The target was an acetyltransferase (GNAT) domain-containing protein from Cognatishimia.

Target sequence: MSAPIIRDATATDAEAISDVLVRSITELCSADHKNEPALLEGWLANKSPQHIRDMINAGAHMRVGVASGEIQSVGCYSSDGQIQLLYVAPEARGKGQSTALLESKEMELQAAGHSGISLVSSRTAESFYLARGWQLDGDRVACYSSDGQPMRKTLTPTKA

Starting minibinder: MSEEEEERLERIAEEVIEELEEKPNGYESETIREIVERIAERHGLTPEQTRRLRLKVFLKLFGFVA

Modelled complex:
Amino acid sequence: MSAPIIRDATATDAEAISDVLVRSITELCSADHKNEPALLEGWLANKSPQHIRDMINAGAHMRVGVASGEIQSVGCYSSDGQIQLLYVAPEARGKGQSTALLESKEMELQAAGHSGISLVSSRTAESFYLARGWQLDGDRVACYSSDGQPMRKTLTPTKA
Amino acid sequence: MSEEEEERLERIAEEVIEELEEKPNGYESETIREIVERIAERHGLTPEQTRRLRLKVFLKLFGFVA
């Protein structure tokens, strides 16, 4: 199984990105939305193709993981060490896609001298991050009728 | 954090979002950071409160990480 190719997203990727986000949330994150329409709608409200285009055009830094010519994962990152989105298509789960996106950004921040990286995890993903050296980082943060778990990972600069 | 403090931070986060929505580059990391820091300073937030404000702003703009 070859590693995915990671590249910057452009606005022309918006439909494929939206598809990955919507399918991942709907099919893989039931621990969070419980298949309740209001929770699902709230989570998906800012994931339409048009919203994705607007985010990219307004400066969001999105990357995609491509395998077999298909976008199968999506990451969005801040330059100061926050992961803002990280999702994998249901059919690509367990094939290293999320790990590749995550490690790529960790290495970039580490090389830039950052001492940490952070995110707010869904309930679905919490164990994935714990298994990869992330730690809980405070009380859960409310969003809509749900909440997420702040997490962080310490980075050791490679050229400090 | 108390429920009252969370509600205060929620209102401040909405103020940040309103200002970002007026910017053509409101999803750029540097723009988000600048606006969060300026508004946090205006409200006298501690560094810990400012960090939590940033998390609320990111959740409103992007959502959870799955």

All structures and binding changes here are computational predictions, not experimental observations.

## Candidate 1

Given S29A+R52V+V57I+A66G, predicted binding stayed level with the starting design, which remained the incumbent. The binder's S29 and R52 had hydrogen-bonded to the target backbone, at S79 and at D139 and R140 respectively, and their replacements gave that up. Binder position 57 made no lasting contact either way, while the terminal glycine kept a backbone bond to target L86. The lost bonds looked dispensable, unless another change compensated.

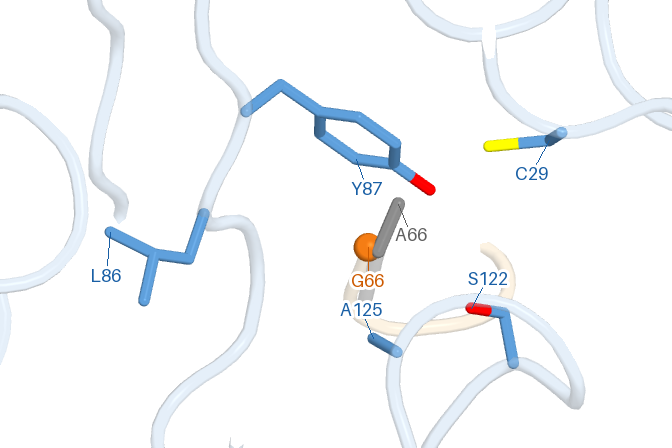
A66G near target L86, Y87 and S122, with the old side chain gray, the new one orange and target residues blue. Dashes in these pictures mark polar contacts in a single prediction; the text follows the consensus of the predictions, so the two can differ.

## Candidate 2

L55I was likely neutral for binding and was not kept. In the binder's third helix, the leucine had rested against target V120, V141 and P150. Isoleucine, equally hydrophobic but branched closer to the backbone, let go of V120 at no evident cost.

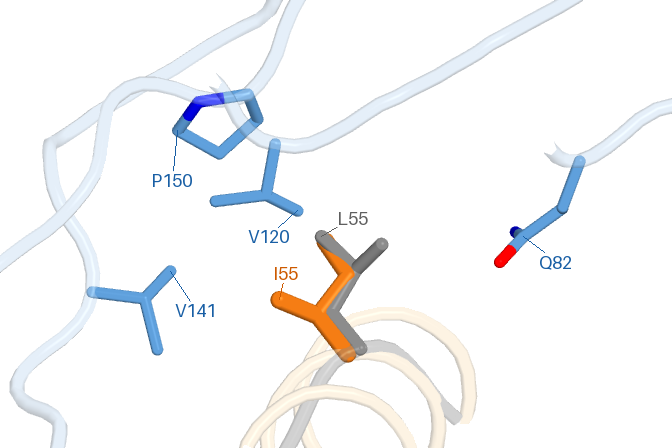
L55I beside target V120, V141 and P150.

## Candidate 3

The R51K+V65S variant was predicted to bind more weakly than the incumbent. Lysine preserved the salt bridge to target D137, though not arginine's bond to its backbone. In the binder's tail, V65 had nestled among target I83, Q84, L85, L86, L119 and Y129, whereas serine leaned only on L119. A hydroxyl in that largely nonpolar pocket seemed the likelier problem, but the mutations were not separated.

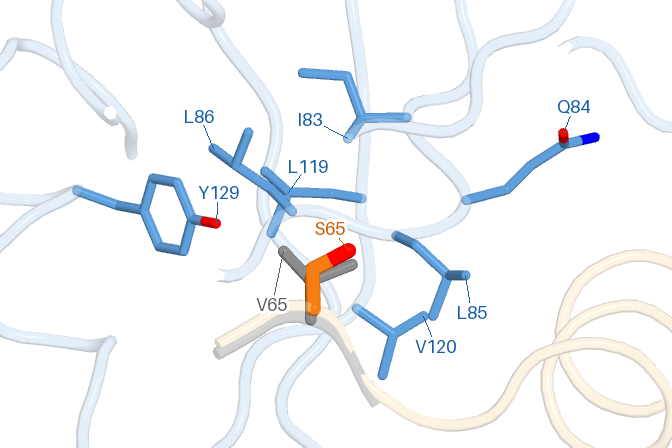
V65S among target I83, Q84, L85, L86, L119 and Y129.

## Candidate 4

The binder bearing E10D+F64P stuck to the target better in the model and became the incumbent. In the tail, proline retained phenylalanine's contacts with target W43, S122 and Y87 but no longer reached C143 or S146 through G148. Meanwhile the binder's first helix engaged: D10 met target C143 and Y144, and binder E14 hydrogen-bonded to Y144. Proline may have stiffened the tail and made room for that approach, though neither mutation could be credited alone.

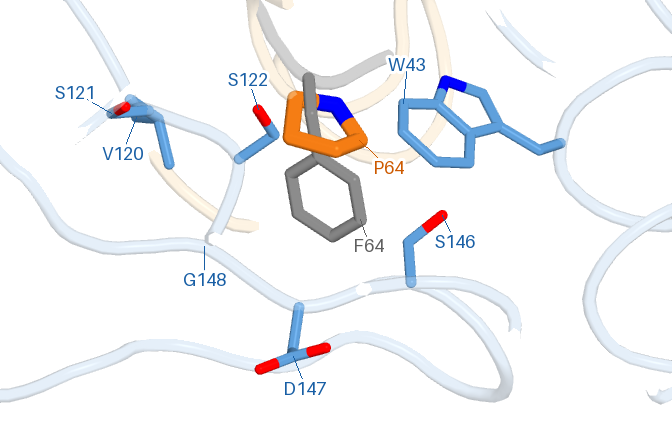
F64P with target W43, S122, S146, D147 and G148.

## Candidate 5

Swapping in Y27M+K56E+F58Y+L61I gave a weaker predicted binder, so the incumbent stood. Methionine covered much the same target surface as the binder's loop tyrosine, around M55, A58 and A60. Binder Y58 added a contact with target Q84, and I61 kept the backbone bond to target N46. The clearest loss came at binder position 56, where glutamate reversed the charge and relinquished target A142 and C143, but any of the mutations could have contributed.

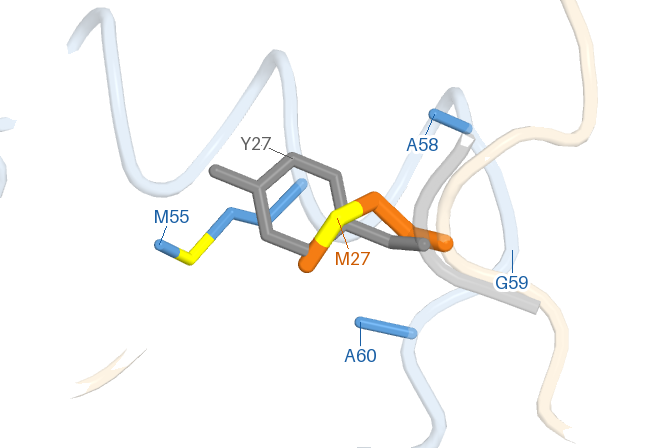
Y27M against target M55, A58, G59 and A60.

## Candidate 6

With A66E in place, predicted binding fell, and alanine was retained. The binder's last residue had simply touched target Y87, while glutamate also reached target C29 and hydrogen-bonded to S24 and L86. The added contacts did not explain the decline. Perhaps stripping water from a carboxylate in this recess cost more than the bonds repaid.

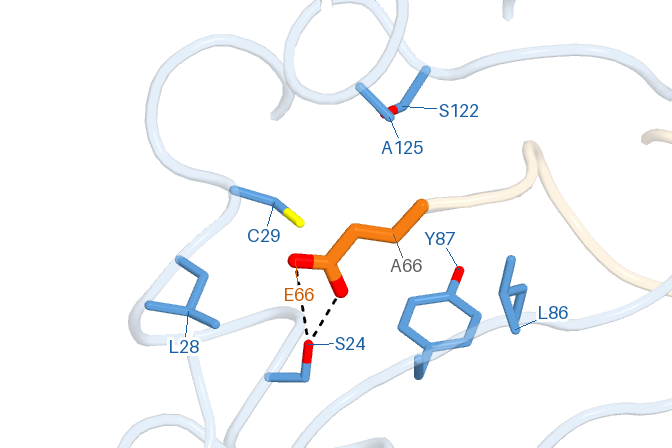
A66E near target S24, C29, L86 and Y87.

## Candidate 7

Given R51M, computed binding stayed level and the incumbent was unchanged. Methionine, in the binder's third helix, abandoned both the salt bridge and the hydrogen bond to target D137. That ion pair apparently contributed little, as is common where water competes for the charges. It also strengthened the suspicion against V65S in candidate 3.

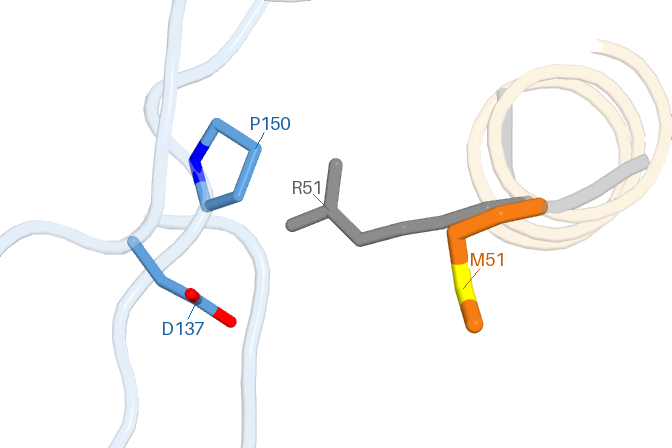
R51M with target D137 and P150.

## Candidate 8

R52G+F62M was likely to be severely detrimental to binding and was discarded. Glycine lost the arginine's contacts with target R140 and V141, and may have loosened the binder's third helix. At that helix's end, F62 had sat against target M55, Q84 and L85; methionine lost Q84 and lay against K47. The whole pose shifted, pulling binder D10 and E14 off target Y144. A flexible chain plausibly located the binder less well than a rigid ring.

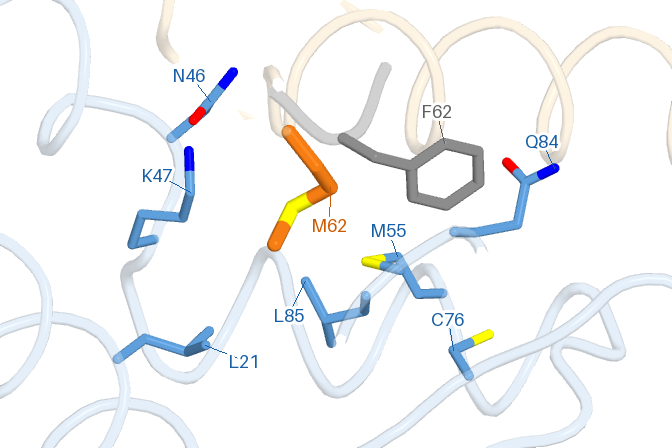
F62M among target K47, M55, Q84 and L85.

## Candidate 9

The Y27E variant was a far weaker predicted binder and was rejected. The tyrosine had lain across target M55, A58 and A60, with a backbone bond to A58. Glutamate held none of this, and the neighbouring binder residue E28 also came away from target A58 and G59. This nonpolar patch seemed to need hydrophobic cover, which even methionine had supplied, to hold the loop down.

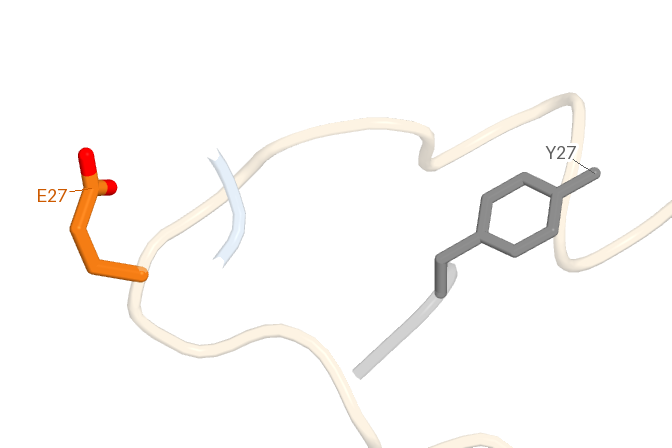
Y27E, with the old binder laid onto the new pose and no target residue close enough to draw.

## Candidate 10

The binder bearing F62Q was expected to stick far worse than the incumbent, which stayed. The complex could no longer be placed reliably, so the new contacts were unreadable. Exchanging only the ring that had met target M55, Q84 and L85 for a polar amide was enough, which marked binder F62 as a probable anchor.

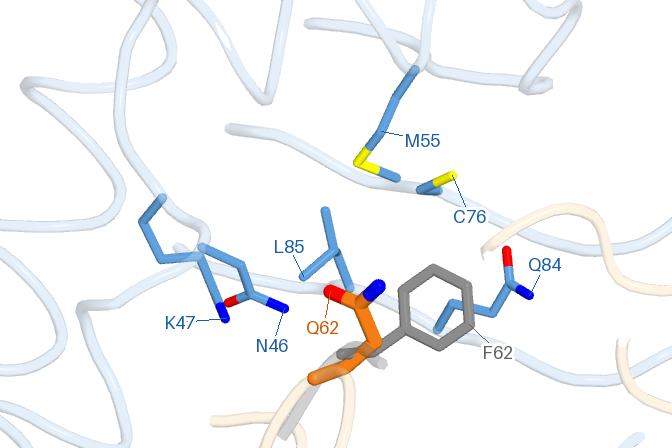
F62Q with target K47, M55, Q84 and L85.

## Candidate 11

Swapping in L55I, now on the E10D+F64P background, produced a stronger predicted binder and a new incumbent. Here leucine had reached only target V141 and P150, and isoleucine added V120, the reverse of candidate 2. Binder L59 also traded target V141 for C143. The earlier mutations had perhaps reseated the helix so that the branched side chain fitted this hydrophobic strand surface better.

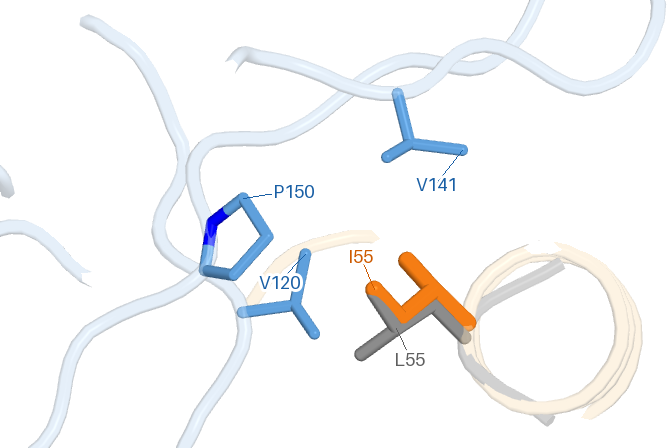
L55I against target V120, V141 and P150.

## Candidate 12

With E6Q+R11S+N25T+F62P in place, predicted binding fell steeply, and the candidate was dropped. No trustworthy arrangement of the complex emerged. Binder E6, R11 and N25 had only grazed the target, so suspicion fell on F62P, which removed the aromatic anchor and put proline into a helix.

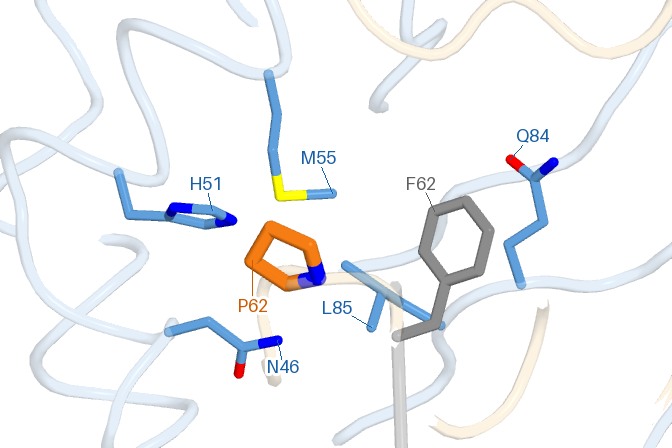
F62P, with the variant laid onto the earlier design's pose, near target M55, Q84 and L85.

## Candidate 13

Given E14Y+F62S, modelled binding dropped sharply and the incumbent held. Serine hydrogen-bonded to target N46 but left M55, Q84 and L85 without the ring. The pose moved, and neither Y14 nor D10 of the binder held target Y144. Although E14Y may have contributed, the result again suggested that polar bonds could not replace the phenylalanine.

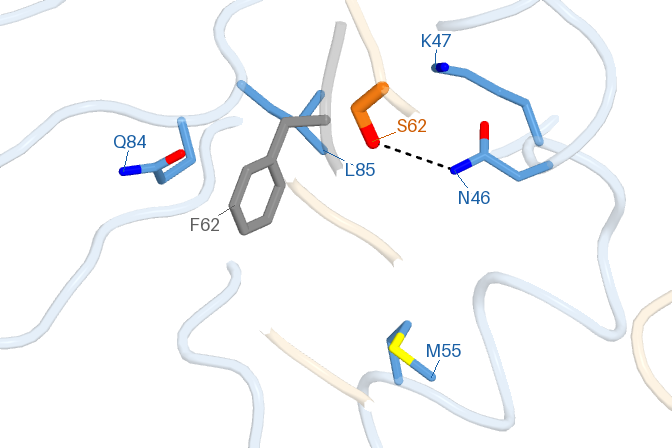
F62S beside target N46, K47, M55, Q84 and L85.

## Candidate 14

A66G alone was likely neutral for binding and was not adopted. The binder's terminal alanine had touched target Y87, and glycine hydrogen-bonded to it through the backbone instead. The methyl group appeared unnecessary at a site that had accepted small residues more readily than glutamate.

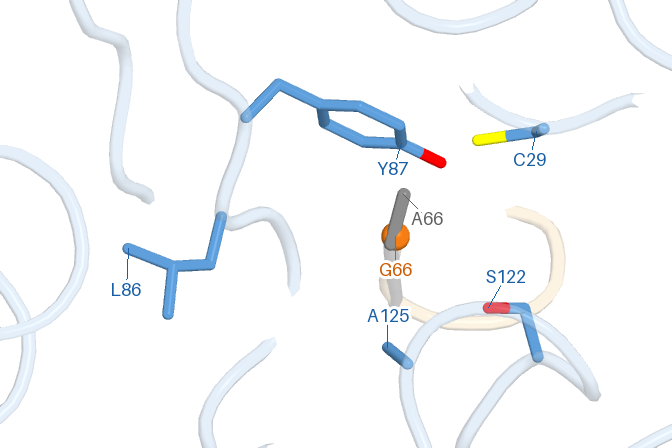
A66G near target L86, Y87 and S122.

## Candidate 15

The E28S variant was no different from the incumbent in predicted binding, so glutamate stayed. Serine exchanged a contact with target G59 for a backbone bond to target A58. This binder loop position seemed to depend little on its side chain, unlike its neighbour Y27.

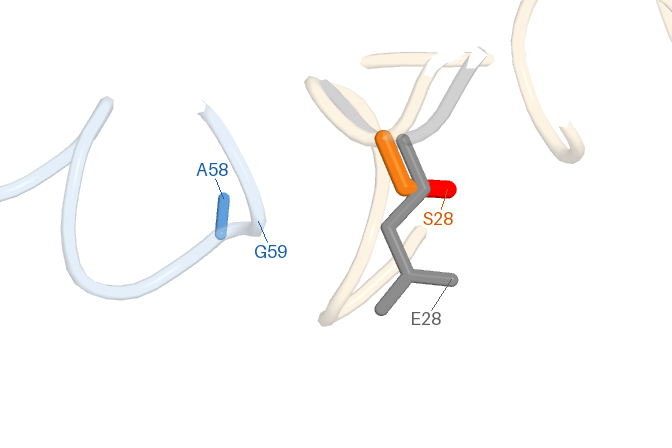
E28S beside target A58 and G59.

## Candidate 16

The binder bearing R52V+K60L+V65A+A66G stuck better in the prediction and became the incumbent. In the third helix, V52 only brushed target V141, while L60 retained lysine's contacts with target N46 and C143 without the charge. In the tail, A65 touched less of the pocket than valine but stayed against target I83 and Q84, kept the backbone bond to V120 and gained one to Y129. Binder G66 took over the bonding to target S122.

The smaller tail may have seated its backbone better, with alanine still nonpolar where serine had not been. A66G had been neutral alone, so the gain presumably required one or more of the other mutations.

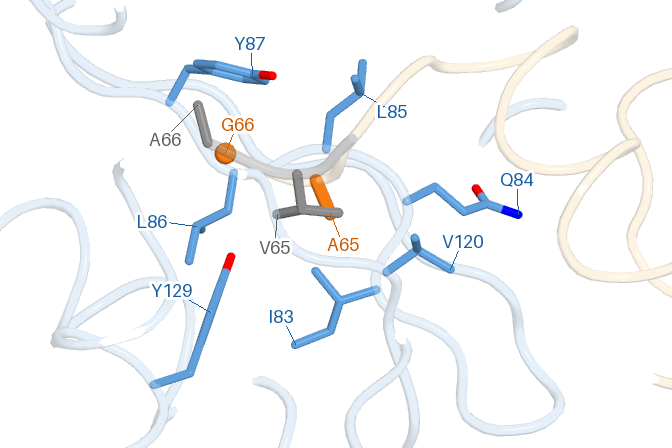
V65A+A66G among target I83, Q84, L86, Y87, V120 and Y129.

## Candidate 17

Swapping in E14F+R33M left a weaker predicted binder, which was set aside. Phenylalanine lost the glutamate's hydrogen bond to target Y144 and scarcely met its ring. In the binder's second helix, methionine gave up R33's salt bridge to target D80. Either loss could have mattered, and the hydrophobic replacements found little to rest against.

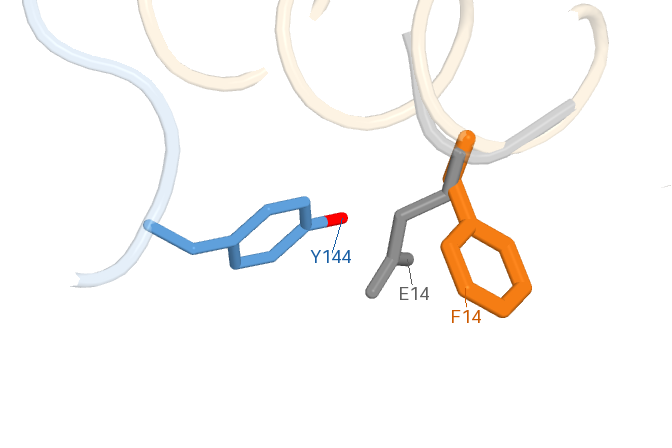
E14F near target Y144.

## Candidate 18

With E14A+G26A+I55L+F58Q in place, predicted binding stayed level, leaving the incumbent unchanged. Binder A14 lost the bond to target Y144, although binder D10 gained one through its backbone. A26 remained peripheral, and L55 again missed target V120. Binder Q58 traded the ring's contacts with target Q82, I83, Q84 and V120 for a hydrogen bond to the I83 backbone. The new bonds may have offset the losses. E14 thus looked replaceable, hinting that candidate 17 had suffered from phenylalanine's bulk or from losing R33.

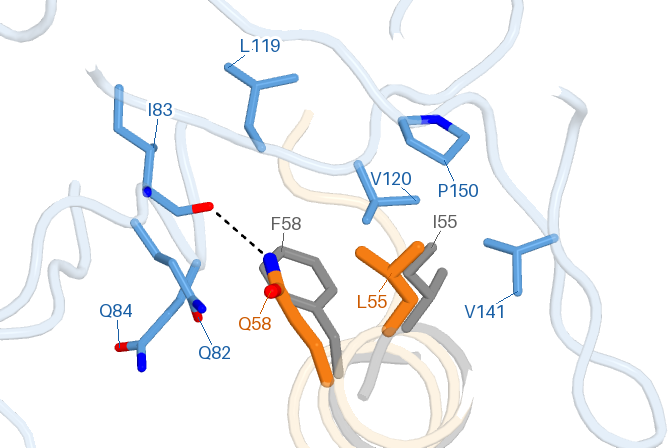
F58Q+I55L with target Q82, I83, Q84, V120, V141 and P150.

## The final design

The best design was candidate 16, carrying E10D+R52V+L55I+K60L+F64P+V65A+A66G. It was predicted to bind far better than the start, with a confidently modelled interface.

Final sequence: MSEEEEERLDRIAEEVIEELEEKPNGYESETIREIVERIAERHGLTPEQTRVLRIKVFLLLFGPAG

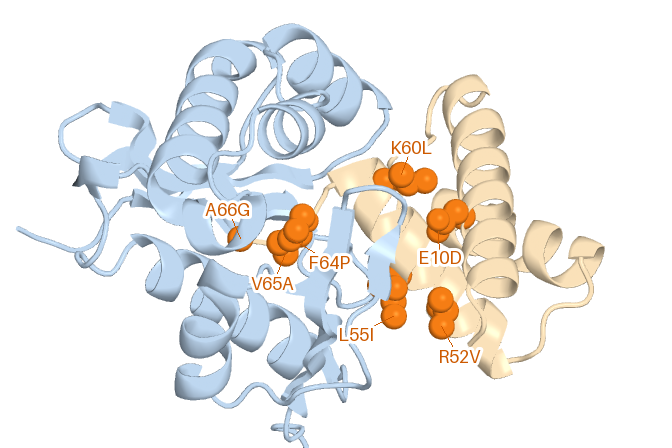
The whole final complex, with the target pale blue, the binder pale orange and side chains that differ from the start as orange spheres.

The predictions favored aromatic anchors at binder F62, against target M55, Q84 and L85, and at binder Y27, across target M55, A58 and A60. Every candidate that replaced F62 fared far worse, as did the one with glutamate at position 27. Along the third helix, they favored hydrophobic side chains facing the target's strands, notably binder I55 on target V120, V141 and P150, although isoleucine's advantage depended on the background.

In the tail, they favored a compact P64, A65 and G66, with backbone bonds to target Y87, V120, S122 and Y129, though these residues gained only in combinations. Glutamate at binder position 66 was disfavored, and serine at 65 probably was too.

Around the edges, the best design kept binder D10 and E14 against target Y144 and binder R33 paired with target D80, none shown to be individually essential, while binder positions 28 and 51 tolerated substitution. Overall, the predictions favored covering the target's nonpolar patches and satisfying the tail's backbone over adding polar side chains at those sites.